# Designing a minibinder against a HicB family antitoxin

The target was a type II toxin-antitoxin system HicB family antitoxin from Succinivibrio dextrinosolvens, or possibly one domain of it. Its site comprised an exposed β-strand edge, the adjoining sheet and loops, and a helix bearing hydrophobic and acidic side chains.

Target sequence: MDISKYKFYPVKIMENPDKTFTIQTRNWKGAISEAKTLEEAKKMAIDLVTDVINSLFDENKLIPEAVTAQKDDFVVELNLDAALKIGLKNIMIEERYRKADLAKGLGIAPQRITTFLNLKKSTNLSFIEKAFAYMKRPLSISA

Starting binder, 64 residues: MSPSEERLVELAIQVLRELREEDPDGPFPVLIKFKRDGKVVAKVYDVDPEEFLEKLEEEIEKAR

The binder's first strand paired with the target's edge through backbone hydrogen bonds from Leu31 and Lys33, while its first helix lay across the target's sheet. Residues belong to the binder unless marked as the target's.

All structures, and the binding outcomes drawn from them, were computed rather than measured. Each mutant was made from and compared with the template, meaning the best design up to that point.

## 1. S4R+R7N+Y45H

In the first helix, Ser4 hydrogen-bonded to target Glu34, and Arg7 engaged target Asn16, Asp18 and Thr20. Tyr45, in the second strand, grazed target Glu59 and Lys61. The mutant was predicted to stick worse than the template. It had no reliable binding pose, possibly because asparagine was too short and lacked the charge to replace Arg7.

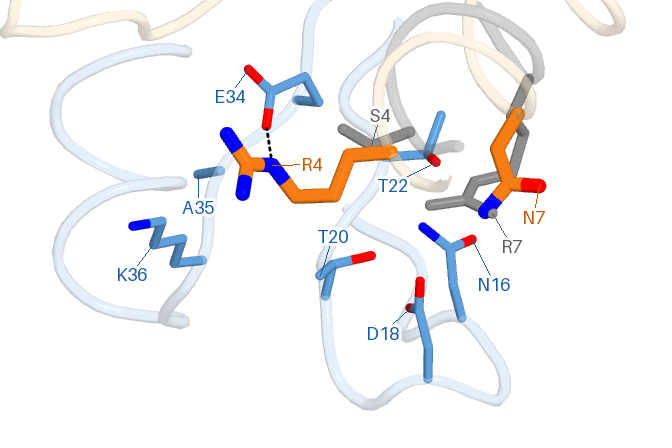
S4R and R7N near target Asp18, Thr20 and Glu34, with old side chains gray, new ones orange and target residues blue. Dashes in these pictures mark polar contacts in a single prediction; the discussion ignores those that don't recur across predictions.

## 2. P29F+K35P

In the first strand, Pro29 brushed target Gly30 and Lys35 formed a salt bridge with target Glu40. The modelled interface was about as good as that of the template, which was kept. Phe29 packed against target Val52, Ser55 and Leu56, and Arg7 gained a bridge to target Glu34. Pro35 made only glancing contacts, so losing the lysine's bridge may have offset these gains.

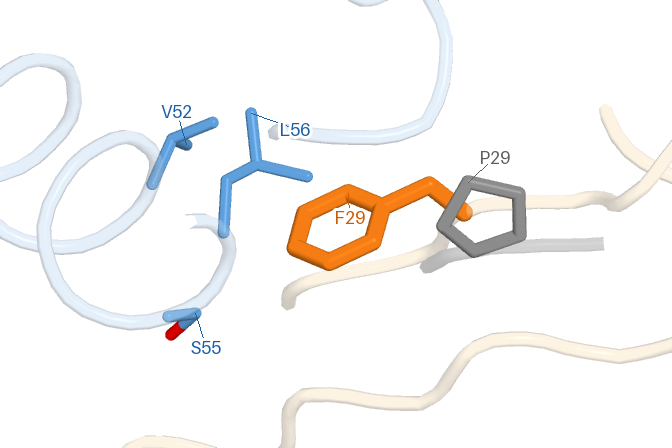
P29F beside target Val52, Ser55 and Leu56.

## 3. I32W

The binder's Ile32, in the pairing strand, rested on the target's own Ile32. With tryptophan there, the binder was expected to bind worse. The complex became uncertain, suggesting that the large ring did not fit between the paired strands and the binder's helix.

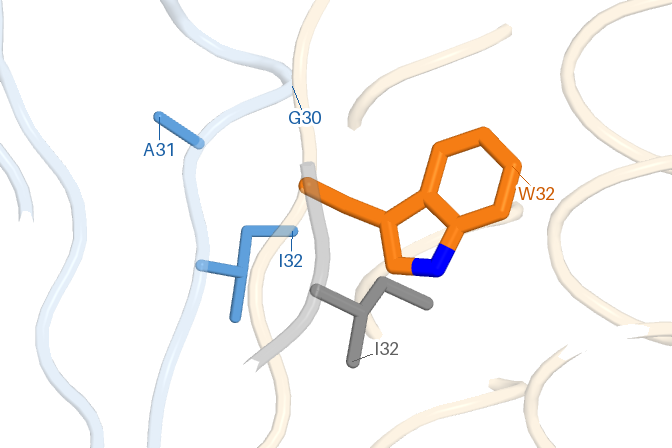
I32W beside target Gly30, Ala31 and Ile32.

## 4. R7N+K33Y

Arg7 formed a salt bridge with target Asp18, while Lys33 lay along target Met44 and Leu48 and bridged to target Asp51. The binder bearing both replacements was predicted to stick worse than the template. It could not be placed with confidence. Removing two positive charges from an acidic site was a plausible cause, although their effects were not separated.

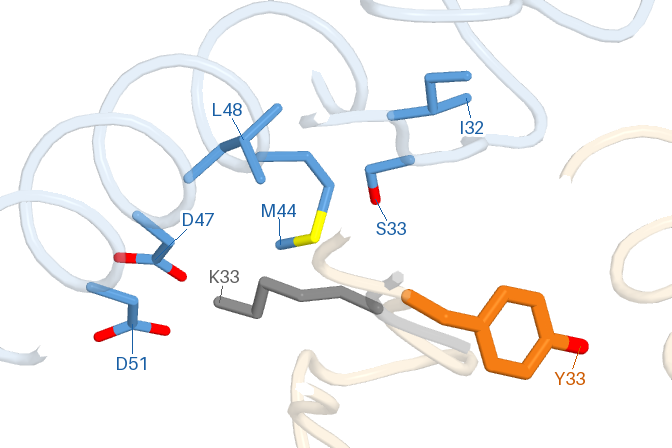
K33Y among target Met44, Asp47, Leu48 and Asp51.

## 5. L8K+V30F+A42K

Leu8, in the first helix, covered target Ile32, Ser33 and Glu34. Val30 touched target Gly30, and Ala42, in the second strand, had no steady partner. The predicted interface was worse than the template's. No dependable pose emerged, perhaps because Lys8 put a charge into hydrophobic packing.

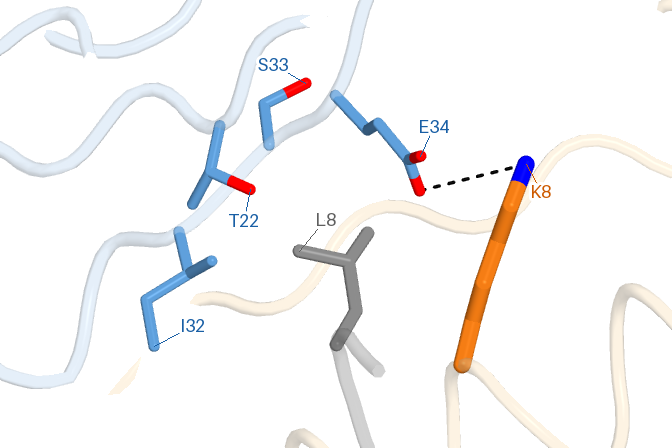
L8K beside target Thr22, Ile32, Ser33 and Glu34.

## 6. L11D+I32L

Leu11 and Ile32 converged on target Ile32 from helix and strand. With both replaced, binding was expected to be weaker. The binder's position was unresolved. Aspartate probably suited this nonpolar patch poorly, and leucine, which favors strands less than isoleucine does, may have added to the cost.

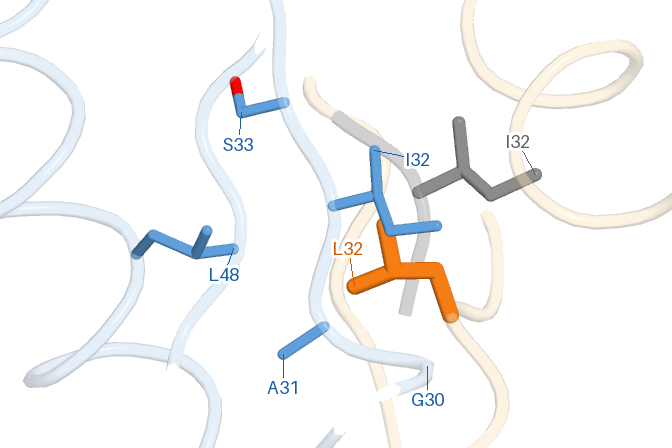
I32L near target Gly30, Ala31, Ile32 and Ser33.

## 7. P3K+V30F

Pro3, at the start of the first helix, made no lasting contact, and Val30 lay against target Gly30. This mutant was predicted to stick better and became the template. Phe30 kept the glycine contact, while Lys3 only brushed target Asp18. Arg7 gained a bridge to target Glu34, Ser4 and Arg36 added packing, and Lys35 lost its bridge to target Glu40. A ring may cover the exposed backbone at a glycine better than valine, but neither replacement was tested alone.

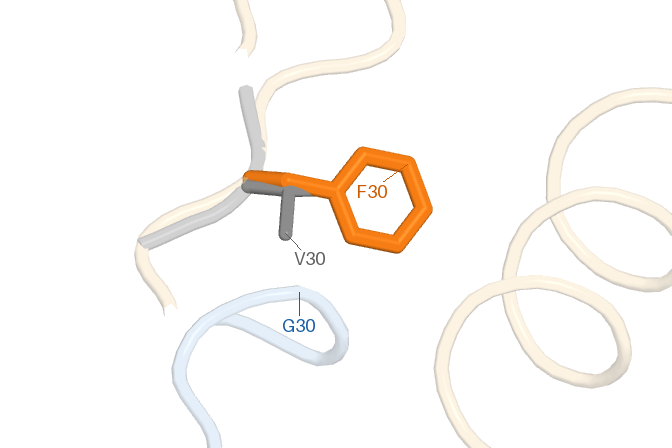
V30F beside target Gly30.

## 8. L19Q+G38A

Leu19, in the first helix, skimmed target Lys29, and Gly38 sat in a loop without a steady partner. The computed interface was far worse than the template's. There was no trustworthy pose, which such sparse contacts did not explain. The replacements may have disturbed the binder's own core or turn.

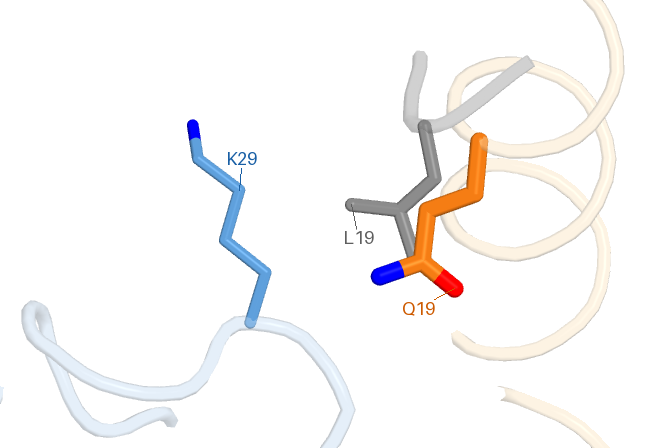
L19Q near target Lys29.

## 9. K35P

Lys35 now only grazed target Met44. With proline there, the binder was expected to bind better, and the replacement was carried forward. Pro35 packed against target Glu34 and Tyr45 against target Leu56 and Lys61, while Arg36 lost its packing. Proline may have stiffened the strand's end, and unlike in mutant 2, there was no salt bridge to sacrifice.

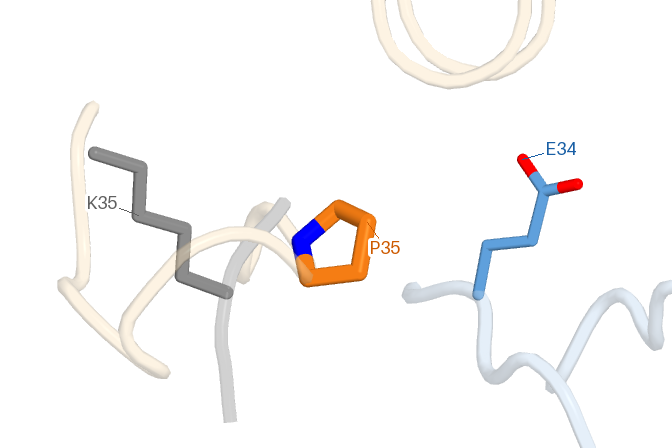
K35P beside target Glu34, with the old binder laid onto the new pose.

## 10. P29F+A42K+D48T

Pro29 lightly touched target Gly30, while Ala42 and the loop residue Asp48 had no regular contacts. The mutant was predicted to stick far better and became the template. Phe29 settled against target Val52 and Ser55, Lys42 lay against target Asp51, and Thr48 stayed unengaged. Val40 reached target Met44 and Asp46 bridged to target Lys61, although Glu22 lost a bridge and Tyr45 its packing. An aromatic ring on the target helix and a positive charge near its aspartate could both have helped.

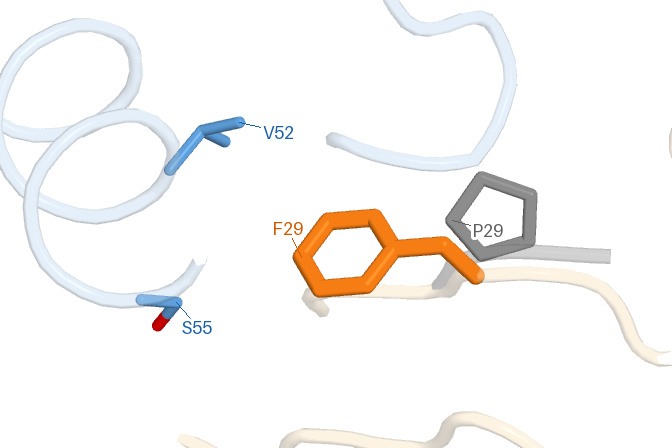
P29F beside target Val52 and Ser55.

## 11. L11A+K33Q+R36Q

Leu11 rested on target Ile32, Lys33 bridged to target Asp51, and Arg36 had no steady partner. The modelled interface was worse than the template's. Ala11 scarcely reached target Ile32, Gln33 hydrogen-bonded to target Ser33 and Asp51, and Gln36 remained free. Thinner hydrophobic cover at position 11 was a likely cost.

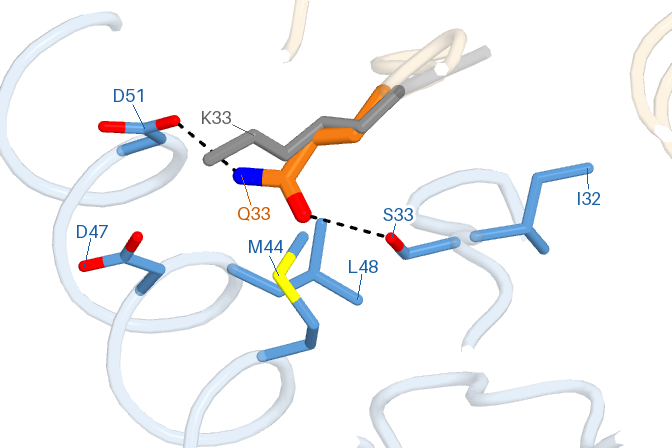
K33Q near target Ser33, Leu48 and Asp51.

## 12. K33I+V44T

Lys33 ran past target Met44 and Leu48 to target Asp51, and Val44, in the second strand, grazed target Ser55. With these replacements, binding was expected to be far worse. Ile33 preserved the backbone bonds and packing but offered target Asp51 no polar partner, a probable penalty. Thr44 touched the target as lightly as valine had, though it could also have contributed.

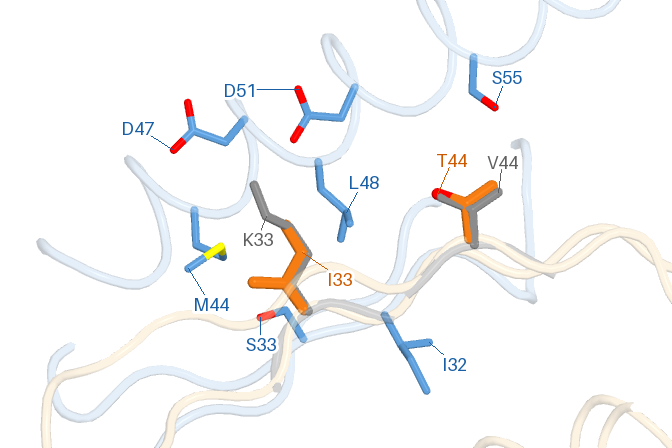
K33I and V44T with target Met44, Leu48, Asp51 and Ser55.

## 13. K43L

Lys43, in the second strand, had no persistent target contact in this template. The binder bearing K43L was predicted to stick far worse. Leu43 made no steady contact either, so the effect appeared indirect. Nearby Val40 and Lys42 lost their hold on target Met44 and Asp51, suggesting a shifted strand for which new contacts at Glu22 and Phe29 did not compensate.

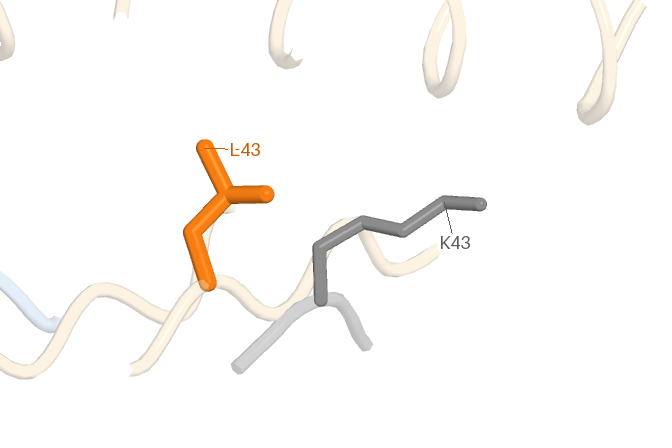
K43L with the old binder laid onto the new pose and no target residue close enough to draw.

## 14. K33Q

Lys33 combined backbone pairing, nonpolar packing and a bridge to target Asp51. The predicted interface for K33Q was about equal to that of the template, which was retained. Gln33 still lay on target Met44 and Leu48 and hydrogen-bonded to target Ser33, Asp47 and Asp51. A neutral hydrogen-bond donor apparently could stand in for the charge, pointing to the other replacements in mutant 11.

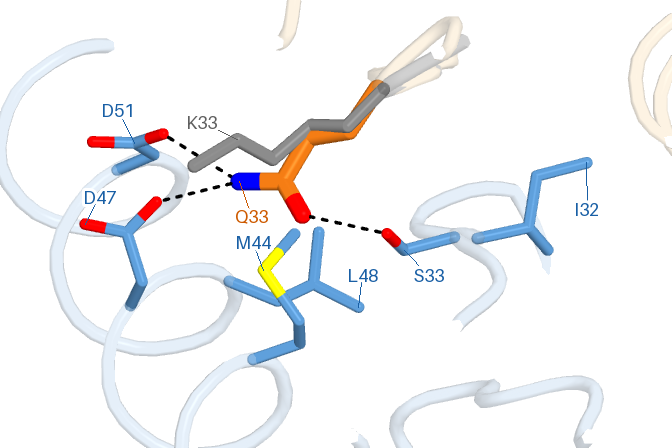
K33Q among target Ser33, Met44, Asp47, Leu48 and Asp51.

## 15. I13A+K33Q

Ile13, in the first helix, had no stable target contact, while Lys33 paired with target Asp51. Once both were replaced, the binder was expected to bind far worse. Gln33 kept most of the contacts it made in mutant 14, and Ala13 made none. This implicated I13A, perhaps through loosened packing within the binder.

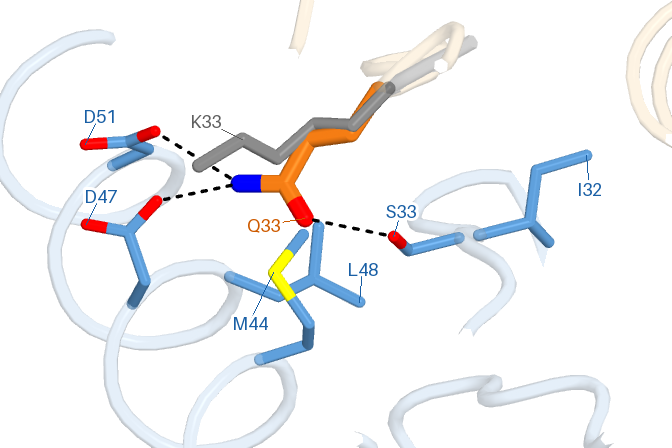
K33Q near target Ser33, Met44, Leu48 and Asp51.

## 16. K33Q+V41I+K43L

Lys33 bridged to target Asp51, whereas Val41 and Lys43 lacked steady partners. The mutant was predicted to stick far worse than the template. Gln33 hydrogen-bonded to target Asp51, Ile41 and Leu43 stayed unengaged, and Phe29 lost contact with target Ser55. K43L, already costly alone, was the likeliest cause.

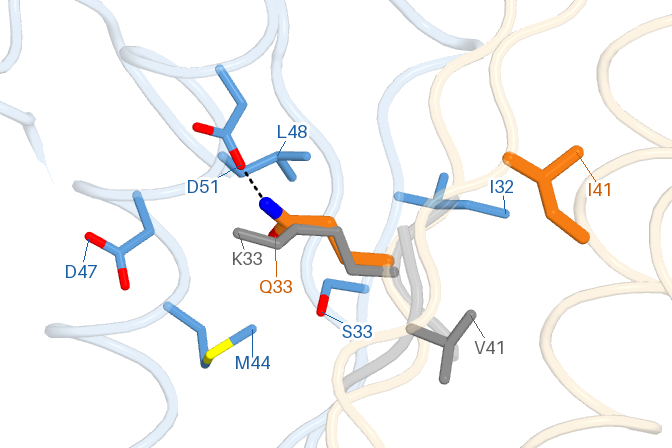
K33Q and V41I with target Met44, Asp47, Leu48 and Asp51.

## 17. R7K+K42A+K55R

Arg7 engaged target Asn16, Asp18, Thr20 and Glu34, and Lys42 leaned on target Asp51. Lys55, in the second helix, had no regular contact. The computed interface was far worse than the template's. Lys7 kept the polar bonds but lost the packing on target Asn16, and neither Ala42 nor Arg55 engaged the target. Phe29 and Val40 also lost contacts, so a looser grip on both the target's sheet and helix may have been responsible.

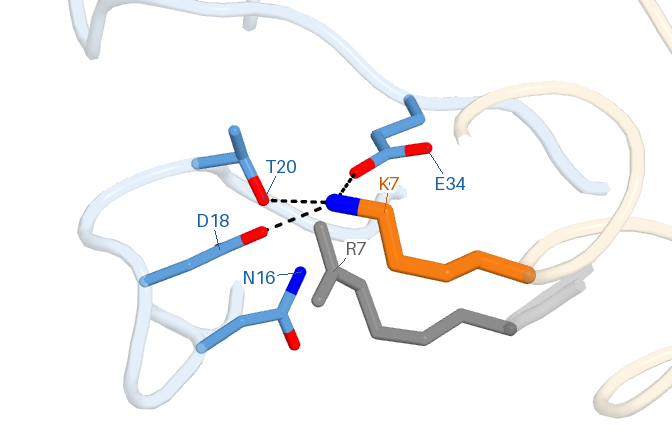
R7K among target Asn16, Asp18, Thr20 and Glu34.

## The resulting design

Mutant 10 was the best overall, with far better predicted binding than the starting binder. It carried P3K+P29F+V30F+K35P+A42K+D48T.

Final sequence: MSKSEERLVELAIQVLRELREEDPDGPFFFLIKFPRDGKVVKKVYDVTPEEFLEKLEEEIEKAR

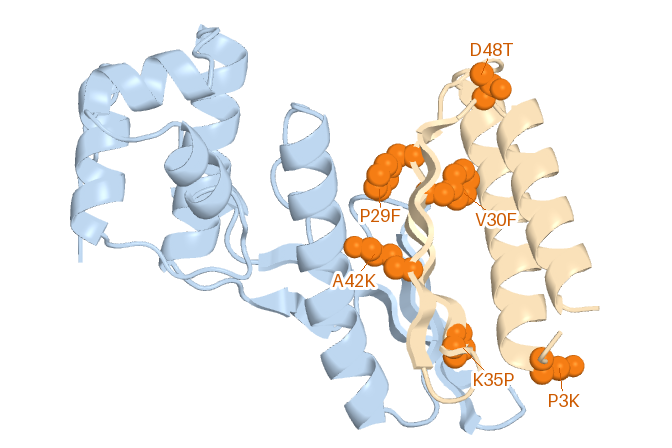
The final complex, with the target pale blue, the binder pale orange and side chains that differ from the start as orange spheres.

## What this target wanted from a binder

The predictions favored a strand paired to the target's edge through Leu31 and Lys33, with aliphatic Leu8, Leu11 and Ile32 gathered around target Ile32. Position 33 suited a long side chain with a polar tip, either lysine or glutamine, able to cross target Met44 and Leu48 and reach target Asp51. Arg7 complemented the acidic target residues Asp18 and Glu34.

The favored design also had Phe29 and Lys42 against the target helix, Phe30 over target Gly30, and Pro35 near the strand's end. Of these, only Pro35 improved predicted binding in a test of its own.

The predictions disfavored mutants that put charge, excess bulk or a smaller side chain into the aliphatic cluster, replaced Arg7, or placed isoleucine or tyrosine at position 33, although most of these carried other replacements too. They also favored leaving Lys43 and probably Ile13 alone, along with the Leu19 and Gly38 pair, even though these residues made little or no contact with the target.